# Reading a minibinder's interface with UPF0102 protein JF887_12635

The target is the UPF0102 protein JF887_12635: MRRPTTADHARRAPEALPPARPLRERVGHAGENAALNHLKDQGFRILARDWRSRIGQIDIVAEDGETLVIVEVKARRGVAFGLPEEAVDARKRQKLRLLLETYRSATRRQKQPCRIDVLGLLLDNHLAVTRCEHIRDAVSDS

The starting design is a 76-residue minibinder: MVEEVREQIREWTEELRELIDEYRDAVREYRRAVRRGESRQTIRLYRQYVRFYRQDIREAQARIAILIILLIILLA

A model of the two together, with the target as the first chain:
């Protein structure tokens, strides 16, 4: 008999059908799917999505030619004044640098050139992408 | 104005609580990385990550202190 783990969340799924995902979660999924499509259209090779570690997760891991790229996806709904690709604060930037290093070490890619991109997405009320801004090398070591 | 200051104190107190919890997690992961003998670069990144949490905690504490002083002045 398998012992309960984090997967106990699935055991709490209620009825014959799983409940509909909350709107915020659906926005996140739509944004991530749109980001994947954008990256594939740009010729990136997708290596992983939702890659988890003890310190957090990476939304998308990809390759742009020889370069290893981790992509932070920022999606929101509405007609916001600007795109959601706003600069990340210093702590979040450091977390992303640490996540990149953790991924490189875990997959033995320490010699591969790498960078961190931010992909800002604006979605309408139907979760269709109305604007996409891809900021390459958004988190530098400087 | 009194109501707004009280609300800000509550919001920053909750933010501080979350920062402290996350700081403890970051310290735990840093110590784990040291024990596992992870690379010098990884240890440096962890150390700086923990330092950013300490800075944010100090800033939240200072902001709460300022708001409490303001509240005392407003209630006098």
């Amino acid at each position: 008999m398998r012992r309960p783990t984090t997967a106990d969340h699935a055991r709490r799924a209620p009825e014959a059908l799983p409940p509909a995902r909350p709107l915020r979660e659906r926005v996140g999924h739509a944004g991530e799917n749109a980001a994947l499509n954008h990256l594939k259209d740009q010729g990136f090779r997708i290596l992983a999505r939702d890659w988890r570690s003890r310190i957090g997760q990476i939304d998308i891991v990809a390759e742009d030619g020889e370069t290893l790229v981790i992509v932070e996806v920022k999606a929101r709904r509405g007609v916001a004044f600007g795109l959601p690709e706003e600069a990340v604060d210093a702590r979040k930037r450091q977390k992303l640098r640490l996540l990149l290093e953790t991924y490189r070490s875990a997959t033995r890619r320490q010699k591969q050139p790498c960078r961190i991109d931010v992909l800002g997405l604006l979605l309408d009320n139907h979760l269709a992408v109305t604007r996409c801004e891809h900021i390459r090398d958004a988190v530098s070591d400087s | 104005m009194v109501e707004e200051v009280r609300e800000q104190i509550r919001e920053w107190t909750e933010e501080l609580r979350e920062l402290i919890d996350e700081y403890r997690d970051a310290v735990r992961e840093y110590r784990r990385a040291v024990r596992r003998g992870e690379s010098r670069q990884t240890i440096r990144l962890y150390r700086q990550y923990v330092r950013f949490y300490r800075q944010d905690i100090r800033e939240a504490q200072a902001r709460i202190a300022i708001l409490i002083i303001l509240l005392i002045i407003l209630l006098a």

The site on the target combines loop residues R54, I55 and D89 with helical residues A90, R91, Q94, K95, R97, L98 and E101. The binder faces it with two helices. Each round makes one substitution in the working design, the best binder so far, and is compared with it. All structures and binding outcomes here are computational estimates, and none has been measured.

## Helix 1 and the target's R54–I55 loop

Q: What happens when E29Q turns a helix 1 glutamate into an amide?

A: Computed binding goes down sharply. The binder's E29 lies against target R54 and I55, whereas the glutamine variant cannot be placed reliably. The two side chains are nearly the same shape, which suggests that the negative charge beside the arginine matters.

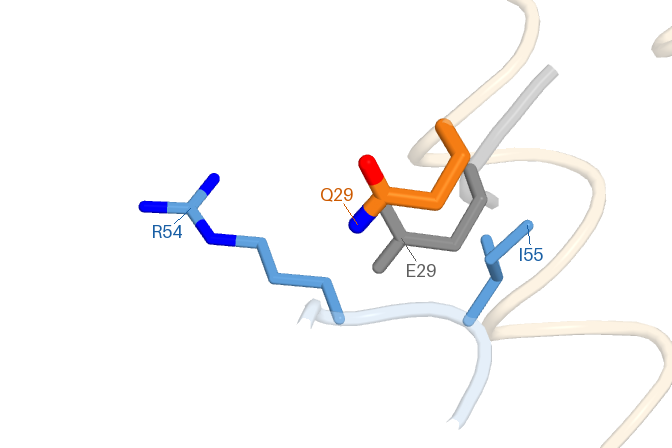
E29Q beside target R54 and I55, with the old side chain gray, the new one orange and target residues blue. These views use one predicted model apiece and draw its polar contacts as dashes; a bond that most other predictions lack is treated as absent in the text.

Q: How does R32W fare, one turn along the helix?

A: The calculation disfavors it. The binder's R32 rests against target R54 despite their like charges, while tryptophan only grazes it. The binder shifts and its E29 gains a salt bridge to R54, but apparently neither this nor the relief of repulsion makes up for the lost packing.

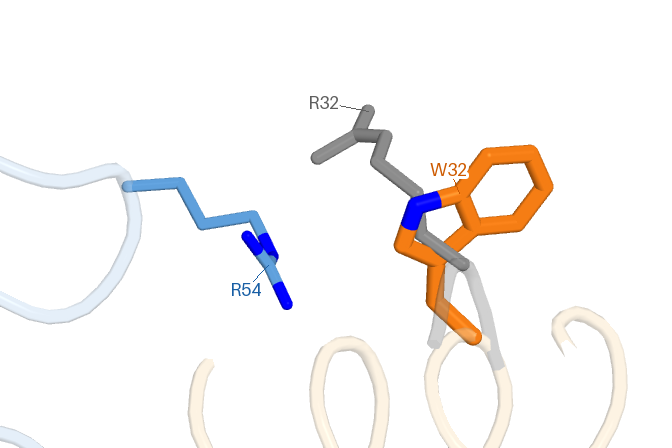
R32W with target R54.

Q: What about a branched hydrocarbon at position 29, with E29I?

A: Computed binding falls a long way. Glutamate's contacts with target R54 and I55 give way to an uncertain placement. Isoleucine might seem a match for I55, but it has no charge to offer R54.

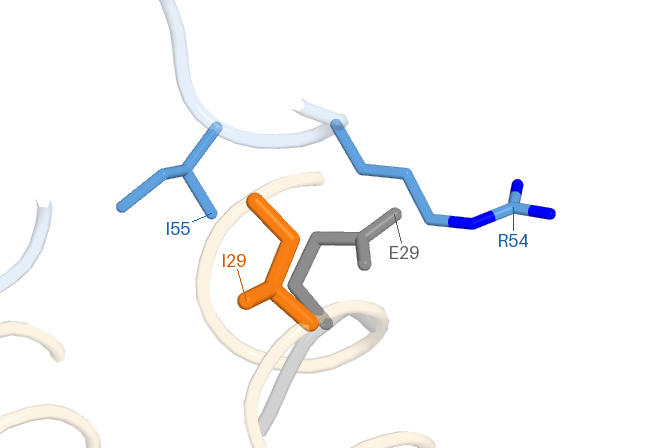
E29I overlaid on the earlier pose, with target R54 and I55.

Q: And an aromatic ring there, with E29Y?

A: This is strongly disfavored by the calculation, which again finds no dependable arrangement against the target loop. An amide, a hydrocarbon and a ring have now fared alike, so the missing carboxylate is the simplest shared explanation. The working design keeps E29.

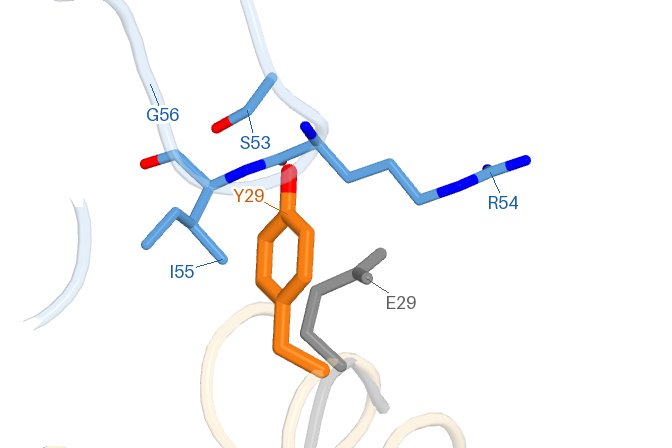
E29Y overlaid on the earlier pose, with target S53, R54, I55 and G56.

## The face opposite the target's A90–E101 stretch

Q: What does L45K do on helix 2?

A: It brings a large drop in computed binding. The binder's L45 nestles against target R97, L98 and E101, and its backbone hydrogen-bonds to target Q94. With lysine, the complex is no longer predicted with confidence. Lysine could in principle pair with E101, but it probably puts charge where leucine's nonpolar bulk fits.

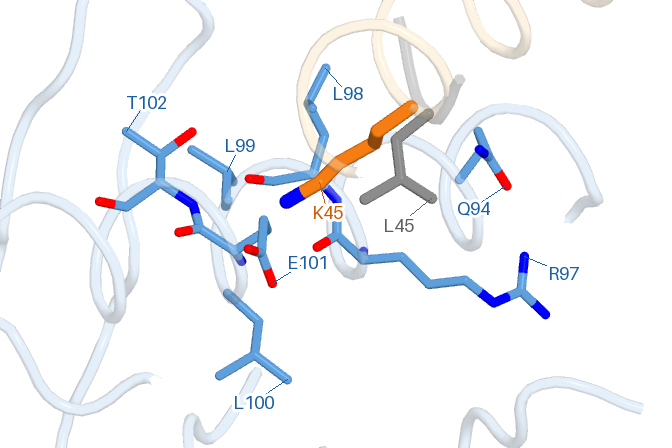
L45K overlaid on the earlier pose, with target Q94, R97, L98, E101 and their neighbors.

Q: Back on helix 1, what comes of E22Y?

A: Computed binding goes down steeply. The binder's E22 only brushes target R91, yet tyrosine leaves the binder without a reliable position. So light a contact hardly explains the result, though attraction between opposite charges can act without close packing.

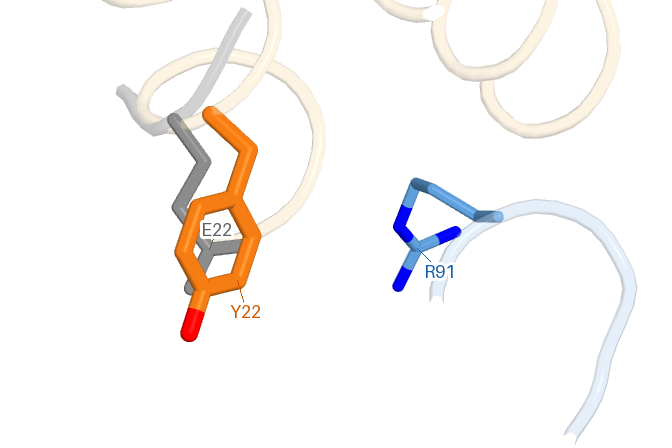
E22Y overlaid on the earlier pose, with target R91.

Q: What follows when F52Y adds a hydroxyl to a ring on helix 2?

A: Computed binding goes up, and Y52 enters the working design. Both rings lie against target A90, R91 and Q94, although the binder settles a little differently. A polar tip may suit this partly polar surface, but no new hydrogen bond appears to account for the gain.

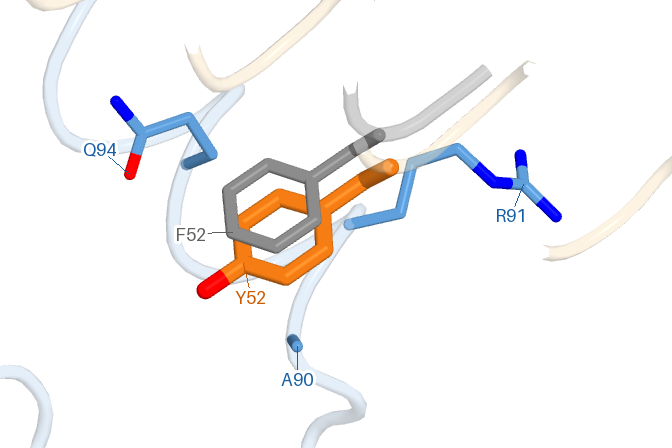
F52Y with target A90, R91 and Q94.

Q: How does the calculation treat Q55R, one turn further along?

A: It favors the substitution, which joins Y52 in the working design. The binder's Q55 has no consistent target contact, while the longer arginine just reaches target A90 and the pose moves. That slight touch does not by itself explain the improvement.

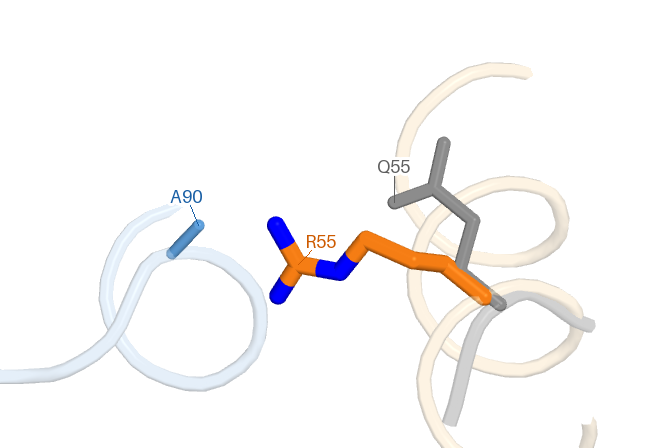
Q55R with target A90.

## Around the target's R91

Q: What happens when E22R reverses a charge on helix 1?

A: Computed binding drops heavily. Glutamate's glancing contact with target R91 gives way to a complex that cannot be modelled reliably. Repulsion between arginines may contribute, but neutral tyrosine also fares badly, pointing to the loss of the acid itself.

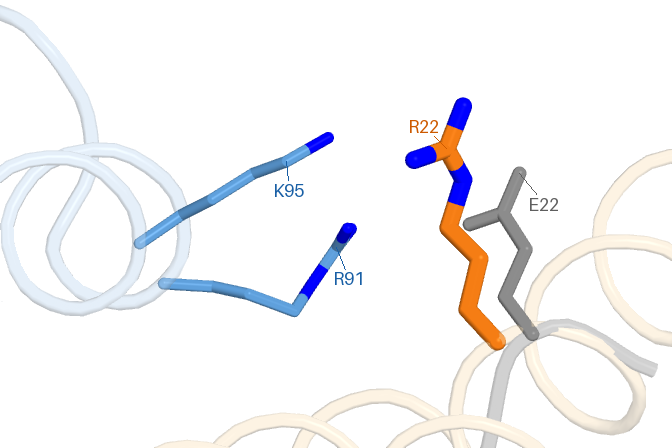
E22R overlaid on the earlier pose, with target R91 and K95.

Q: What if L19D adds an acid one turn earlier?

A: The calculation strongly disfavors it. The binder's L19 only skims target R91, whereas aspartate forms a salt bridge with it and the pose changes. Leucine may help hold the binder's helices together, and aspartate is a poor helix former. A new salt bridge is no guarantee of better predicted binding.

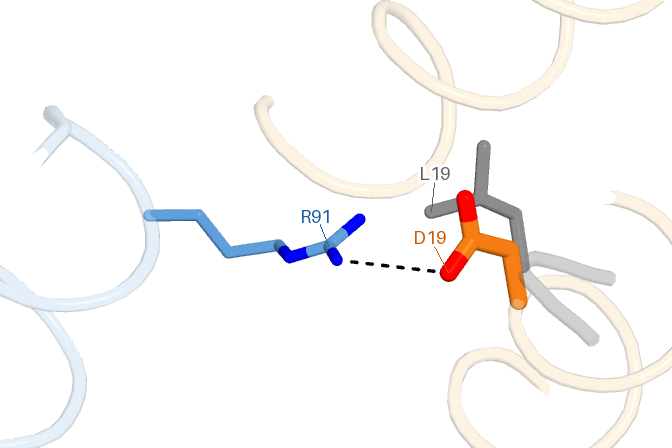
L19D with target R91.

Q: How does Y53P play out on helix 2?

A: Computed binding goes far down. The binder's Y53 leans on target R91, while the proline variant has no trustworthy placement. Proline lacks the backbone hydrogen that a helix needs for bonding, so it likely distorts this segment.

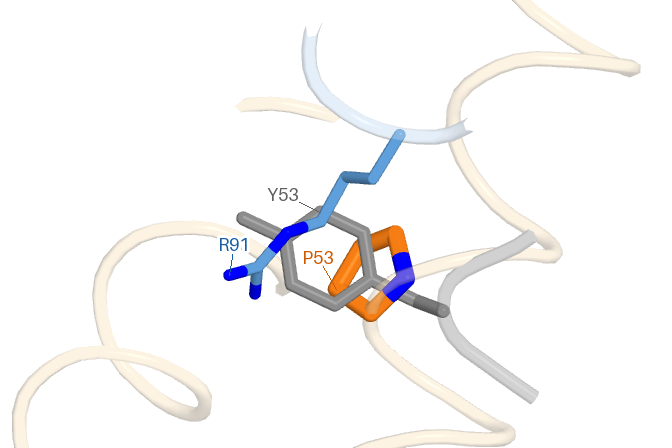
Y53P with target R91.

Q: What is the effect of a flexible chain next door, with Y52M?

A: Computed binding declines. Methionine still meets target A90, R91 and Q94, but the binder shifts, its Q48 loses packing against target Q94, and its Y49 loses packing against target R91. The rigid ring seems to help seat its neighbors, and Y52 stays.

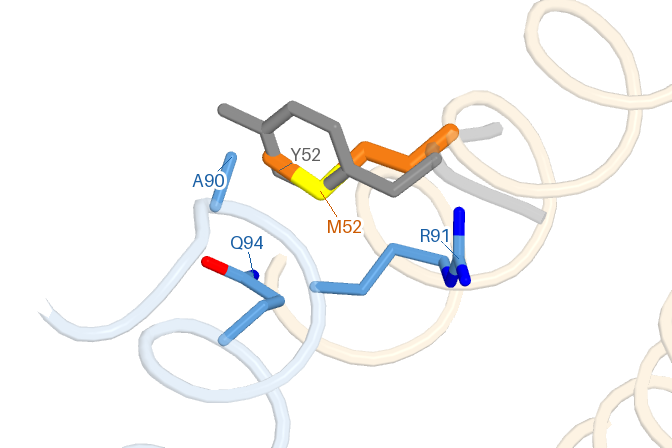
Y52M with target A90, R91 and Q94.

Q: What does an acid do at position 53, with Y53D?

A: It is heavily disfavored by the calculation. Tyrosine's contact with target R91 is replaced by an uncertain pose, despite aspartate's complementary charge. This position may need nonpolar bulk, and aspartate may also weaken the helix.

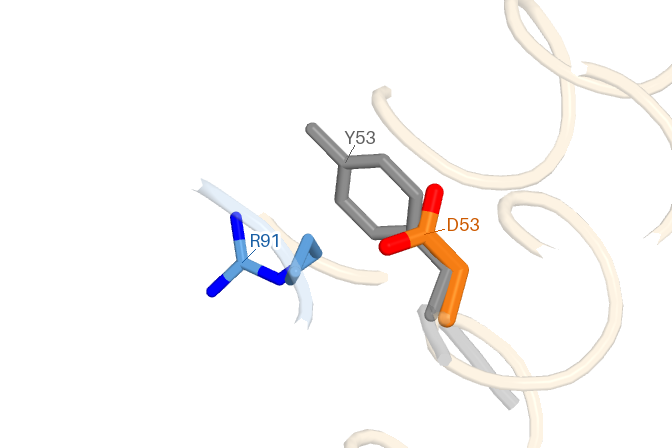
Y53D overlaid on the earlier pose, with target R91.

Q: And the opposite kind of exchange, D56F, a turn away?

A: Computed binding falls sharply. The binder's D56 forms a salt bridge with target R91, which phenylalanine cannot do, and the variant finds no convincing placement. The charge pair probably helps anchor this part of helix 2.

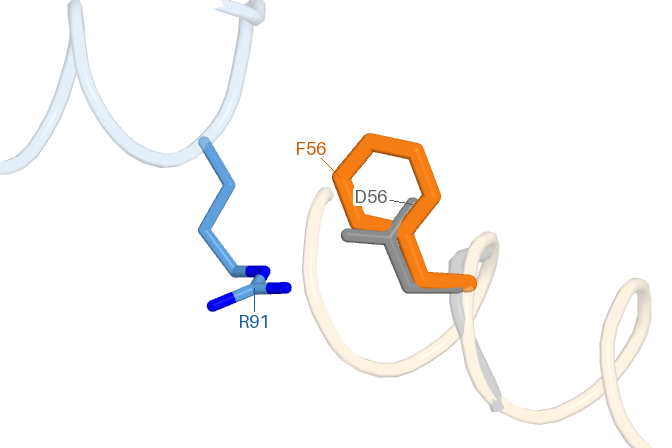
D56F overlaid on the earlier pose, with target R91.

Q: Where does Y53I lead?

A: Computed binding goes up, so I53 is carried forward with Y52 and R55. Isoleucine touches target R91 as tyrosine does, but the pose adjusts: the binder's E15 gains a salt bridge to R91, and its L19 and D56 now press against that arginine. A smaller nonpolar side chain plausibly lets these neighbors close in, without proline's backbone disruption or aspartate's charge.

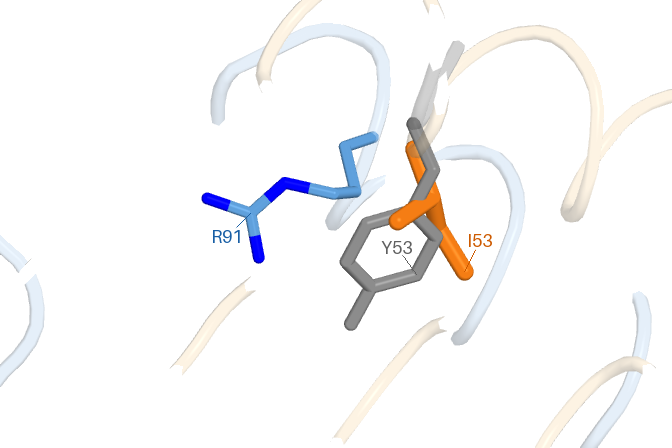
Y53I with target R91.

## Along both binder helices

Q: What does Y46R change on helix 2?

A: Computed binding goes down. The binder's Y46 spans target I55 and L98, while arginine keeps only L98. The binder's Q41 also loses the contact it has with target E101 in the working design. A broad ring appears better suited to bridging two nonpolar residues than a slender, charged chain.

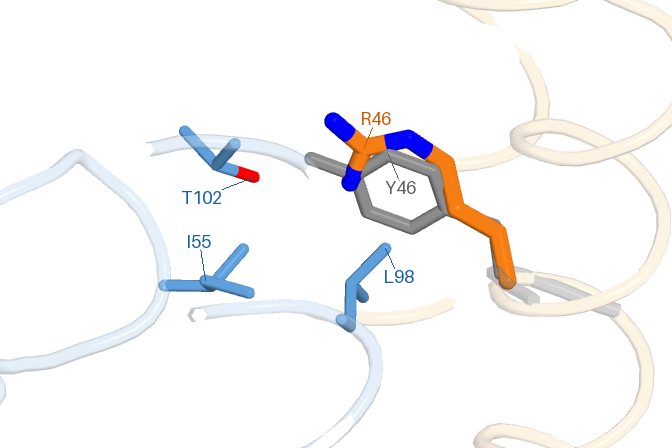
Y46R with target I55, L98 and T102.

Q: How about E22D, which shortens the side chain and keeps its charge?

A: The calculation disfavors it. In the current working design, the binder's E22 forms a salt bridge with target R91; aspartate, one carbon shorter, makes only faint contact. Reach seems to matter along with charge, although this drop is milder than those for tyrosine and arginine in earlier designs.

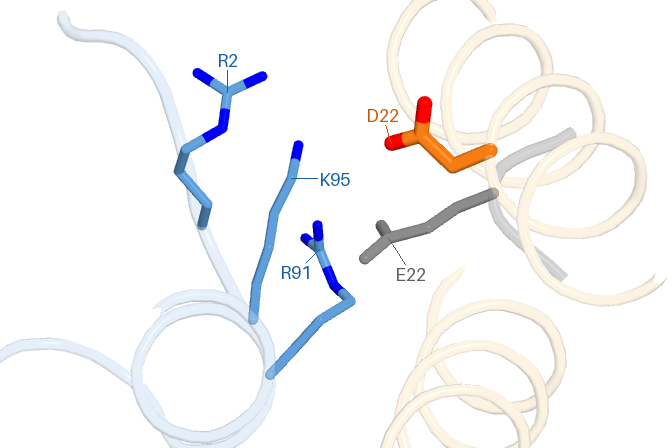
E22D with target R2, R91 and K95.

Q: What results from Q41R, near the start of helix 2?

A: Computed binding is essentially unchanged, and the working design keeps Q41. Arginine preserves glutamine's contact with target E101 and adds a salt bridge to it, but also comes close to the positive target R104. The attraction and repulsion may cancel.

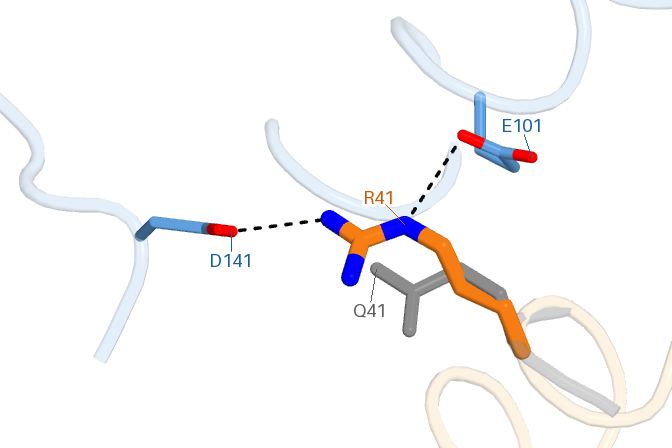
Q41R with target E101 and D141.

Q: What does A62L do, further along the same helix?

A: Computed binding holds about level, and A62 is retained. Neither alanine nor leucine makes a lasting contact with the target, so the added bulk presumably has nothing there to engage.

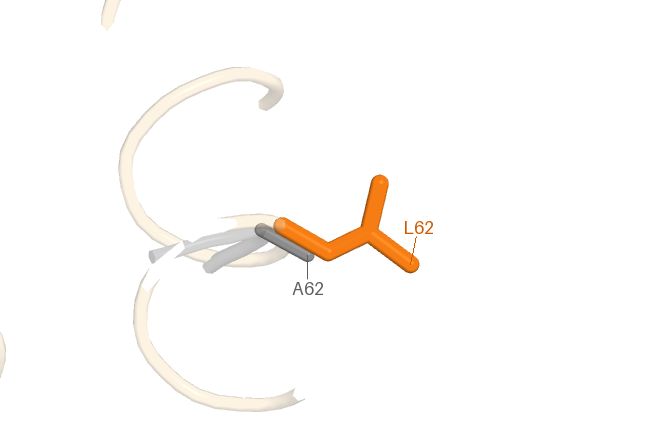
A62L, with no target residue close enough to be drawn.

## What the predictions favor at this site

The best design carries F52Y, Y53I and Q55R. Its computed binding is far above that of the starting design, and its interface is predicted with confidence.

Its sequence is: MVEEVREQIREWTEELRELIDEYRDAVREYRRAVRRGESRQTIRLYRQYVRYIRRDIREAQARIAILIILLIILLA

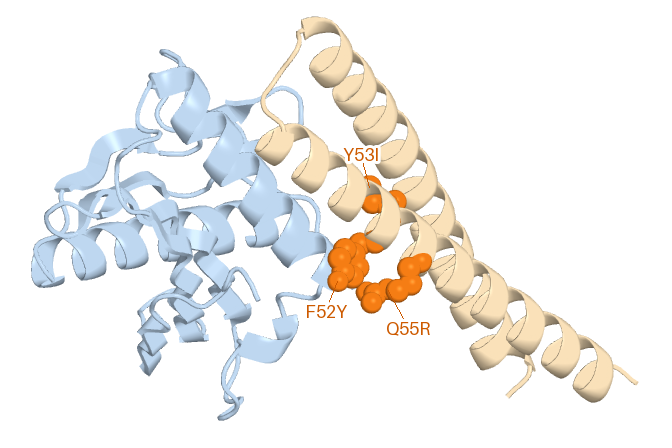
The whole final complex, with the target pale blue, the binder pale orange and the side chains that differ from the start as orange spheres.

Target R91 is the hub of the modelled interface. The predictions favor surrounding it with the binder's acidic E15, E22 and D56 for salt bridges, and with L19, Y52 and I53 for packing. Position 22 does best with glutamate's length and charge, position 52 with tyrosine, and position 53 with a compact hydrocarbon. Arginine is favored over glutamine at binder position 55, for unclear reasons.

Toward target L98, the predictions favor the binder's nonpolar L45 and aromatic Y46, the latter also reaching target I55. The binder's Q48 hydrogen-bonds to target Q94, and its Y49 covers target Q94, K95 and L98, though neither position is varied here. Beside target R54, the calculation favors keeping the binder's E29 for its charge and R32 for its packing.

The predictions argue against removing the acids at binder positions 22, 29 and 56, putting proline at 53, or placing charge at the packing positions 19, 45, 46 and 53, even when an opposite charge lies nearby on the target.